Engineer: The target is methylated-DNA--protein-cysteine methyltransferase from a Rhodothermaceae bacterium.

Target sequence: MPIVPPHVKCGVIPDTPVGPLTLTFSSHGLMRVQFGAISECEPAGAPFDRAVNELCAYFAGKLERFSVKLDLRGTAFQKRVWALLDTIPYGETRSYGELARRLGDVHLARAVGTANGANPVPIILPCHRVIGSNGQLTGYSGGLEHKQTLLRMETDYTGKILFNHGEDSPQ

Starting binder: MRRRRRREEEAIERFLYLLERRLGDSVSERTLREMAAVVRLVKNPYIRRMFASLVRPYAERLRRERRRR

Folding the sequences together gives this model.
Amino acid sequence: MPIVPPHVKCGVIPDTPVGPLTLTFSSHGLMRVQFGAISECEPAGAPFDRAVNELCAYFAGKLERFSVKLDLRGTAFQKRVWALLDTIPYGETRSYGELARRLGDVHLARAVGTANGANPVPIILPCHRVIGSNGQLTGYSGGLEHKQTLLRMETDYTGKILFNHGEDSPQ
Amino acid sequence: MRRRRRREEEAIERFLYLLERRLGDSVSERTLREMAAVVRLVKNPYIRRMFASLVRPYAERLRRERRRR
């Protein structure tokens, strides 16, 4: 879907438990969270500072629910999936099939996985909390290592086991 | 609960408080010094590095402002 962004600004959080994070903003809110120090652009100012505060609190185990204003662009289906992500509490997980069922059709699990991987604001919308029904981490387009780090962190702060540490490959 | 962990939790909460109140364009020299001091009390290396990385830009800005006078 072609999107013509308005005046885009960004900022980089230089280091976090998942490395640098680049945050991109429109005049309406946070549009994108990217792993890495990826962009040079005009500084975002106060919206960036506010997002930094919440992300730092999240990583420090002091925030379970984000209040950062979002400006999400995508298909109607993508937005439905992303809204469901927002309902998954800190320290919990859901399967792709469970989300598909909530959308009214268990056969949508593959499409849910695709939309989950297209989440423009990982961490803020917790796509890392969606896992396979067997507890395995599968289908992660942003890198399985980041998904593991986020879930391990939430496991450490809550004491709950959120995923299986099984092999991702034969060896 | 160990006293060392309580101090670290308090340091984390204090840093987050100071970070939230930095508001806008500048941070006072006193606030910046307190933020830096609090970072030294954080033992978790990932959190400590994250906090330290946020302090550096403010330190550079303050140095530039002092040079004008």
């Amino acid at each position: 879907m072609p999107i013509v962004p308005p005046h885009v600004k960004c900022g980089v959080i230089p280091d976090t438990p998942v490395g640098p994070l680049t945050l991109t903003f429109s005049s309406h809110g946070l549009m994108r969270v990217q792993f890495g120090a990826i962009s040079e652009c005009e500084p975002a100012g106060a919206p960036f500072d506010r997002a930094v505060n919440e992300l730092c609190a999240y990583f420090a185990g002091k925030l379970e629910r984000f209040s950062v204003k979002l400006d999400l662009r995508g298909t109607a289906f993508q937005k439905r999936v992303w809204a469901l992500l927002d309902t998954i509490p800190y320290g919990e997980t859901r399967s792709y099939g469970e989300l598909a069922r909530r959308l009214g059709d268990v056969h949508l699990a593959r499409a849910v996985g695709t939309a989950n991987g297209a989440n423009p604001v990982p961490i803020i919308l917790p796509c890392h909390r969606v896992i396979g029904s067997n507890g395995q981490l599968t289908g992660y387009s942003g890198g399985l290592e980041h998904k593991q780090t986020l879930l391990r962190m939430e496991t450490d702060y809550t004491g709950k086991i959120l995923f299986n540490h099984g092999e991702d490959s034969p060896q | 609960m160990r006293r060392r962990r309580r101090r670290e939790e308090e340091a984390i909460e204090r840093f987050l408080y100071l970070l939230e109140r930095r508001l806008g364009d500048s941070v006072s020299e006193r606030t910046l010094r307190e933020m830096a001091a609090v970072v030294r009390l954080v033992k978790n290396p990932y959190i400590r590095r994250m906090f330290a990385s946020l302090v550096r830009p403010y330190a550079e800005r303050l140095r530039r402002e002092r040079r004008r006078r």

Analyst: All structures and binding outcomes here are predicted by modeling, not measured.

Engineer: What does E9D+R22E+R49H do to the starting binder?

Analyst: Predicted binding is greatly reduced. Binder Arg22 formed a salt bridge with target Asp49 and a hydrogen bond with Asn53; Glu22 holds neither. Binder His49 trades a salt bridge to target Asp15 for a hydrogen bond and packing. Removing positive charge near these acids probably outweighs the new bridge from Asp9 to target Lys62.

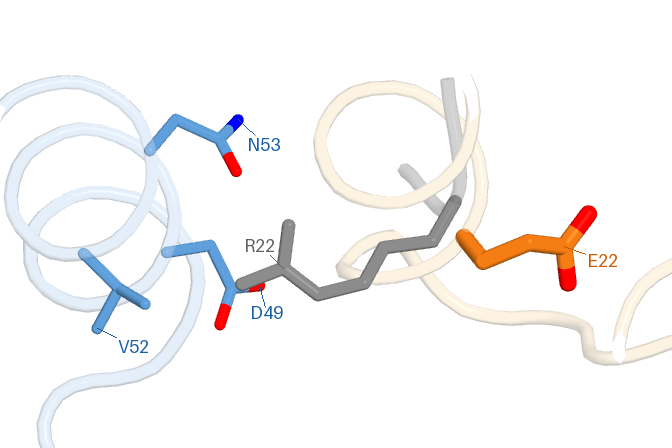
R22E, with the old side chain gray, the new one orange, and target Asp49, Val52 and Asn53 blue. The close-ups each come from a single predicted structure, whose polar contacts are dashed; the text counts only contacts that most of the models share.

Engineer: How about E13D+E20R+Y46P?

Analyst: It ranks about level with the start, which remains the running best. The binder's shorter Asp13 loses packing on target Lys62 but keeps the salt bridge. Position 20 still only grazes target Asn53, and proline rests on target Pro17 as tyrosine did.

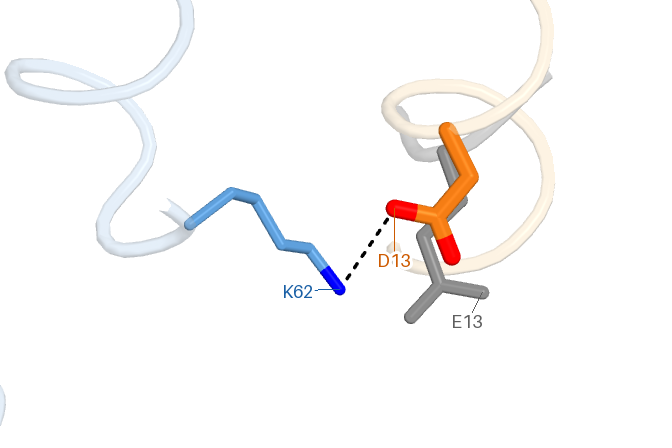
E13D beside target Lys62.

Engineer: And R22I+L41R+M50L?

Analyst: Predicted binding is essentially unchanged. Binder Leu50 keeps methionine's contacts with target Thr16, Cys56 and Phe59, though not Asp15, and position 41 stays off the interface. Ile22 gives up arginine's polar bonds, but binder Tyr58 gains a hydrogen bond to target Asp49, which may compensate.

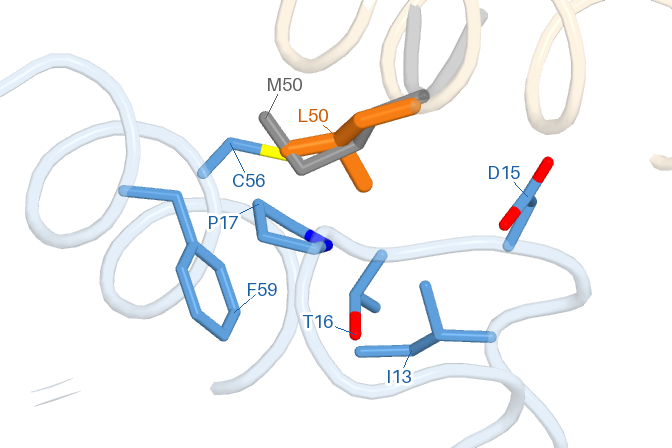
M50L near target Thr16, Cys56 and Phe59.

Engineer: What happens with R22Y+R49K+M50Y?

Analyst: It scores far below the start. The edits replace both arginines that paired with target Asp49 and Asp15, along with a well-packed methionine. The binder cannot be placed reliably, so there are no new contacts to explain the drop.

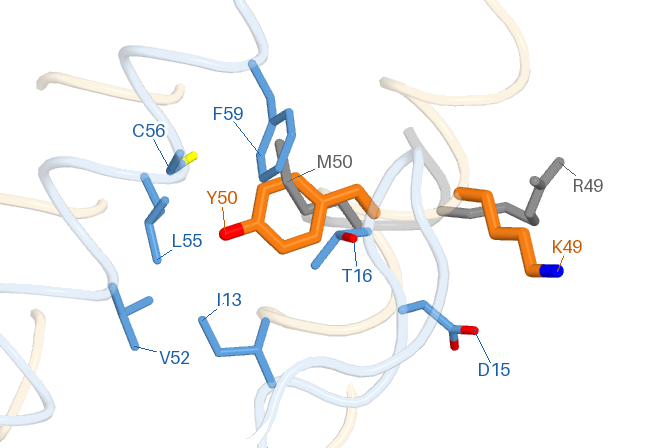
M50Y and R49K with target Asp15, Cys56 and Phe59.

Engineer: Where does L16I+S53Y+L54Y land?

Analyst: It ranks far worse. The original binder residues lay against the target's Pro14, Lys62 and the helix bearing Val52, Cys56 and Ala57. Two bulky rings and a differently branched side chain may crowd that fit, but the variant's binding geometry is uncertain.

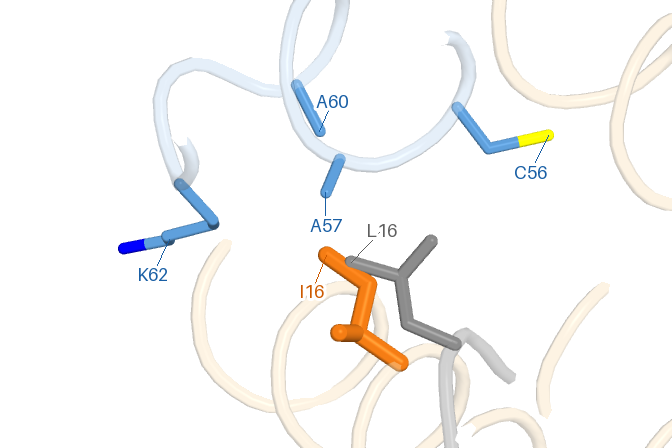
L16I near target Cys56, Ala57 and Lys62.

Engineer: What about E9A+R22Y+M50I?

Analyst: That is computed to be strongly unfavorable. Binder Tyr22 only brushes target Asp49, Ile50 reaches target Ile13 but leaves Asp15 and Phe59, and binder Leu16 loses target Lys62. New contacts with target Met153, Asp156 and Tyr157 suggest a shifted binder that does not recover those losses.

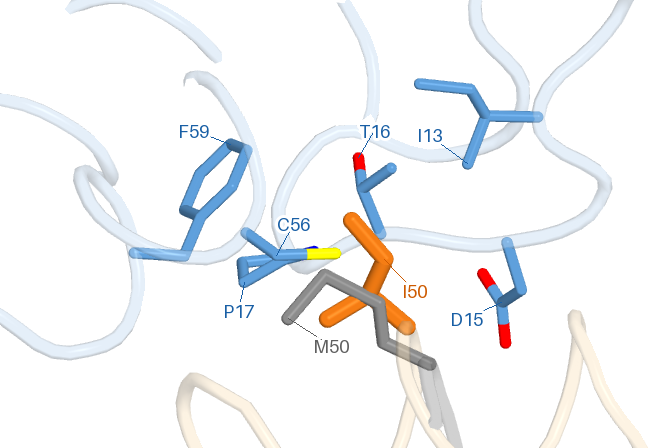
M50I among target Ile13, Thr16, Cys56 and Phe59.

Engineer: And E20S+R22L+L54K?

Analyst: Predicted binding is sharply reduced. Binder Ser20 stays marginal, Leu22 disengages, and contacts with target Asp15 and Pro14 disappear. Lys54 still meets target Val52, but its charge plausibly suits that nonpolar neighbor less than leucine did.

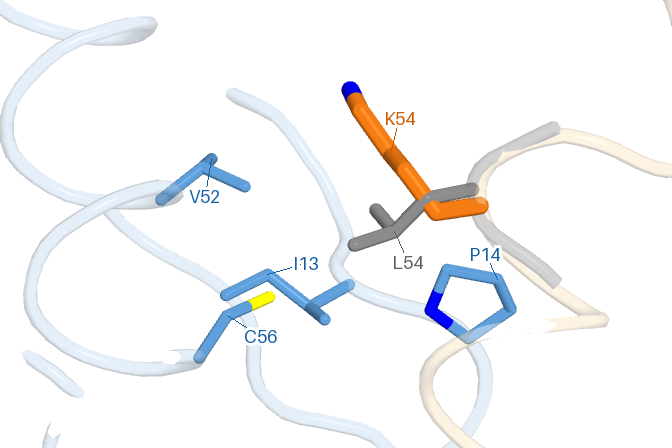
L54K near target Pro14, Val52 and Cys56.

Engineer: How does E13D+E20G+L23I fare?

Analyst: It ranks better and becomes the running best, with all three edits carried forward. In the binder's loop, Leu23 had no stable contact, whereas Ile23 lies against target Asp49 and Arg50. Asp13 keeps its bridge to target Lys62, and Gly20 remains peripheral. The added packing may help, though no variant isolates it.

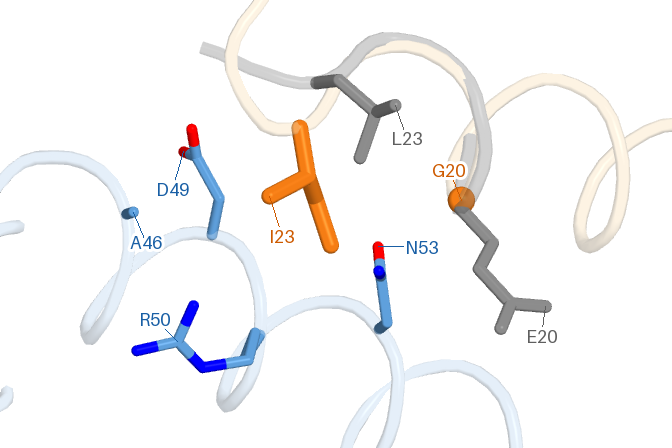
L23I and E20G with target Asp49, Arg50 and Asn53.

Engineer: On that design, what does K43R+Y46A+P57L do?

Analyst: Predicted binding is improved, making this the running best. Binder Pro57 had no lasting contact, but Leu57 settles against target Pro14 and Phe48. Leucine offers nonpolar surface, and removing proline may also steady the binder's third helix. Binder Ala46 still touches target Pro17, while position 43 stays clear of the target. All three edits are kept.

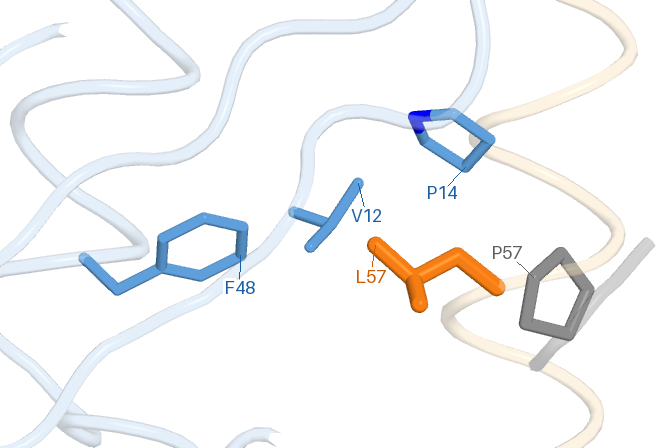
P57L beside target Val12, Pro14 and Phe48.

Engineer: What comes of L16E+L19R+R49Q?

Analyst: It scores far below the running best. Both binder leucines covered target Cys56, and neither charged replacement does. Gln49 also reduces the salt bridge with target Asp15 to a hydrogen bond and packing. Arg19's new hydrogen bond to target Asn53 apparently cannot repay these losses.

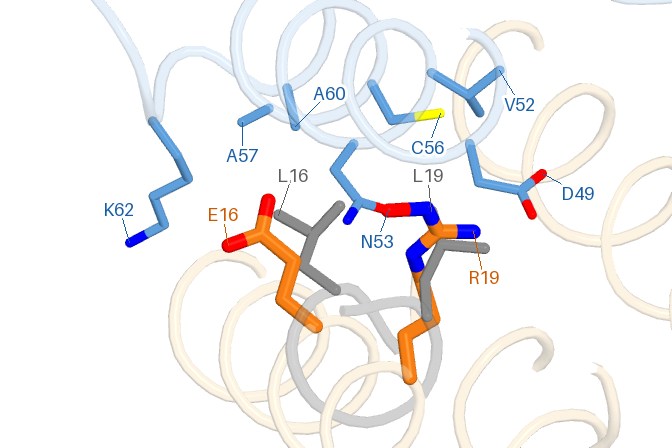
L19R and L16E along target Asn53, Cys56 and Ala57.

Engineer: And R14A+L16F+Y58F?

Analyst: Predicted binding is reduced. Lacking a hydroxyl, binder Phe58 loses the hydrogen bond Tyr58 makes to target Asp49 in the running best. Phe16 reaches target Ala60 instead of Lys62, and its bulk may explain why binder Leu19 leaves target Cys56 and binder Glu9 loses its bridge to Lys62. Binder position 14 has no stable contact either way.

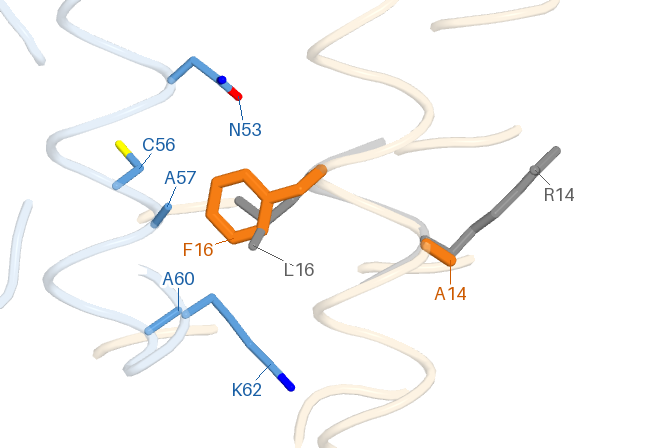
L16F and R14A with target Cys56, Ala60 and Lys62.

Engineer: How does L16Q+L19N+L54K compare?

Analyst: It ranks far worse, and no dependable binding arrangement emerges. All three binder leucines rested on target Cys56, so polar replacements probably dismantle the hydrophobic center of the interface.

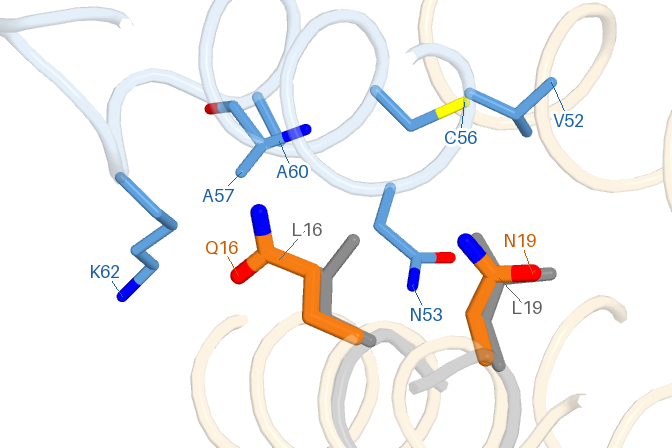
L16Q and L19N overlaid on the earlier design's pose, near target Asn53, Cys56 and Ala57.

Engineer: What about R22K+M50Y+Y58R?

Analyst: It is computed to be unfavorable. Binder Tyr50 touches more of the target than methionine did and hydrogen-bonds to its Cys56 backbone. However, Lys22 and Arg58 fail to hold target Asp49, and the bridges from binder Glu9 and Arg49 vanish. Broader packing seems not to offset the lost polar pairs.

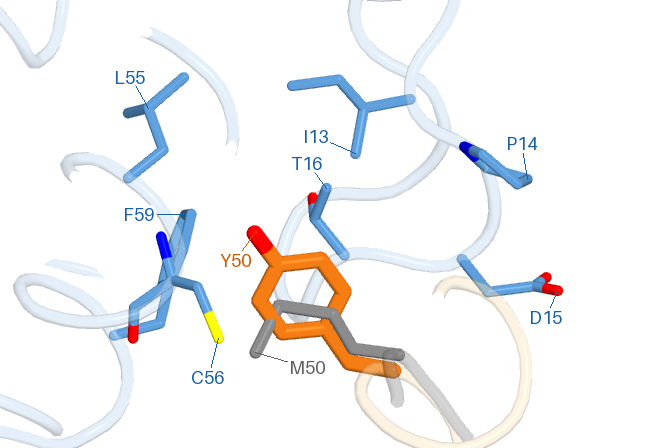
M50Y among target Ile13, Asp15, Cys56 and Phe59.

Engineer: And G20N+L54Y+Y58K?

Analyst: This scores below the running best. Binder Asn20 hydrogen-bonds to target Asn53, and Tyr54 and Lys58 both bond to target Asp49. Yet position 54 leaves target Cys56 and Leu57 leaves target Phe48, suggesting that this nonpolar packing is worth more than the new bonds.

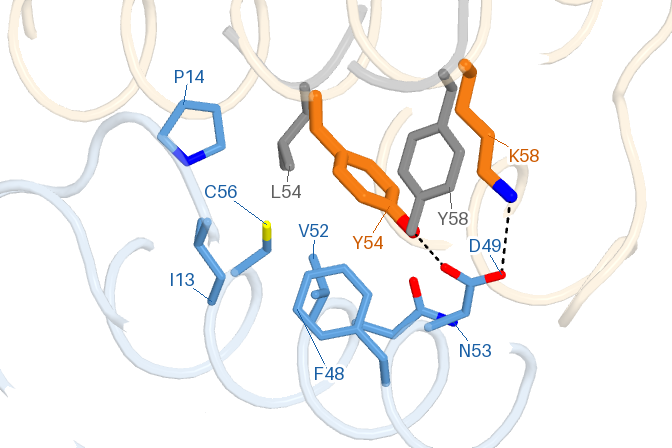
L54Y and Y58K near target Phe48, Asp49, Val52 and Cys56.

Engineer: What does D13R+R22Y+L57D give?

Analyst: Predicted binding is greatly reduced. Binder Arg13 puts a positive charge beside target Lys62, where aspartate had attracted it. Tyr22 drops the bridge to target Asp49, and Asp57 keeps target Pro14 but loses Phe48. Each could contribute.

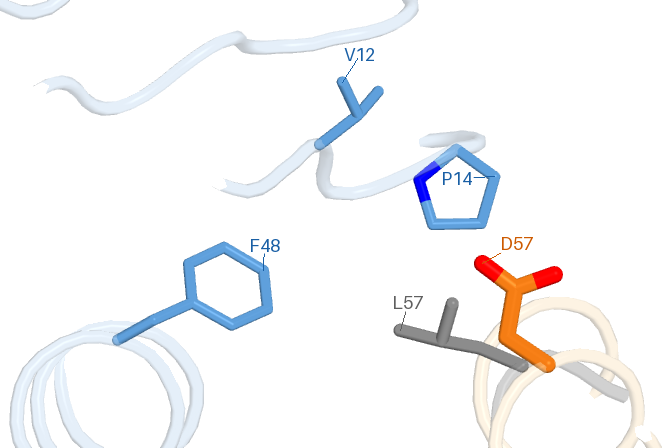
L57D beside target Val12, Pro14 and Phe48.

Engineer: How about I23R+L41R+M50L?

Analyst: It ranks about the same, and the running best stands. Binder Leu50 again preserves most of methionine's packing, Arg41 stays uninvolved, and Phe15 gains contact with target Cys56. Arg23 loses isoleucine's contacts with target Ala46, Asp49 and Arg50, so those may be dispensable.

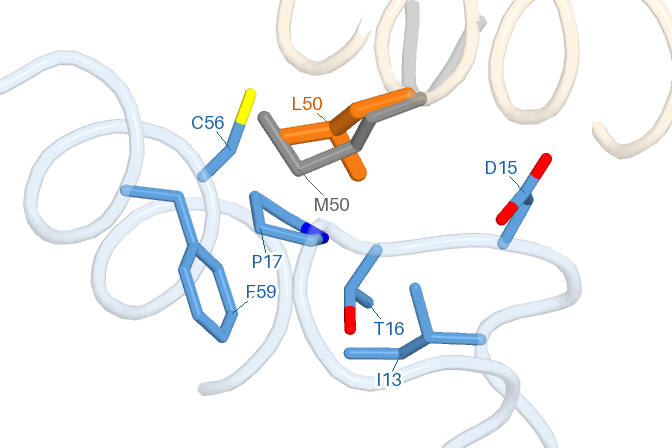
M50L with target Asp15, Thr16, Cys56 and Phe59.

Engineer: And G20Q+I23A+R68A?

Analyst: Predicted binding is roughly unchanged, and the edits are not kept. Binder Ala23 only skims the target, Gln20 now leans on target Asn53, and position 68 remains off the interface. Either the gain balances the loss or neither matters much.

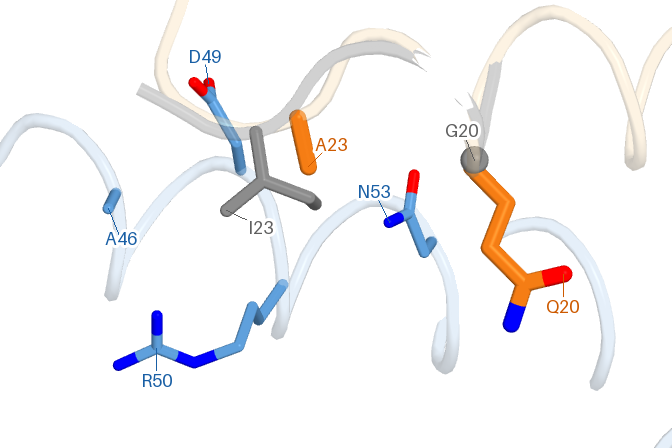
I23A and G20Q near target Asp49, Arg50 and Asn53.

Engineer: Which design is best overall?

Analyst: The one carrying E13D+E20G+L23I+K43R+Y46A+P57L, which ranks better than the start and has a confidently predicted interface.

Its sequence: MRRRRRREEEAIDRFLYLLGRRIGDSVSERTLREMAAVVRLVRNPAIRRMFASLVRLYAERLRRERRRR

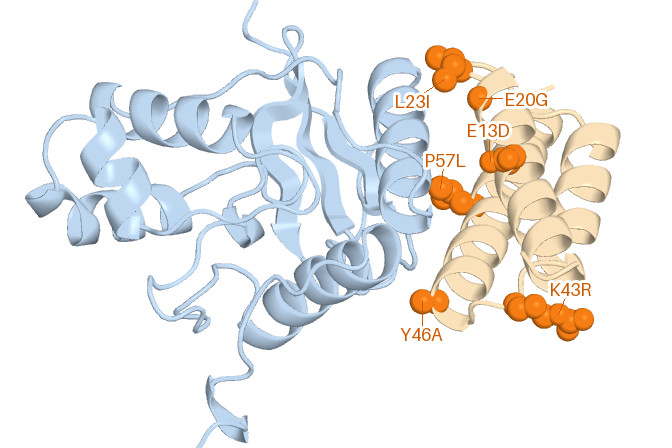
The final complex, with the target pale blue, the binder pale orange, and side chains that differ from the start as orange spheres.

Engineer: What does this target want from a binder?

Analyst: The predictions favor a nonpolar center: binder Leu16, Leu19 and Leu54 around target Cys56, methionine or leucine at 50 against target Thr16 and Phe59, and Leu57 on target Pro14 and Phe48. Around it, they favor complementary polar groups: acids at binder 9 and 13 for target Lys62, Arg49 for target Asp15, and Arg22, Tyr58 and Arg61 for target Asp49. Binder positions 20, 23 and 46 appear more tolerant.

Since the edits came in groups, single-position lessons are inferences. Still, the predictions argue against charged or polar replacements for the central leucines, aromatic rings at binder 16, 50 or 54, positive charge facing target Lys62, and new contacts gained at the expense of the central packing.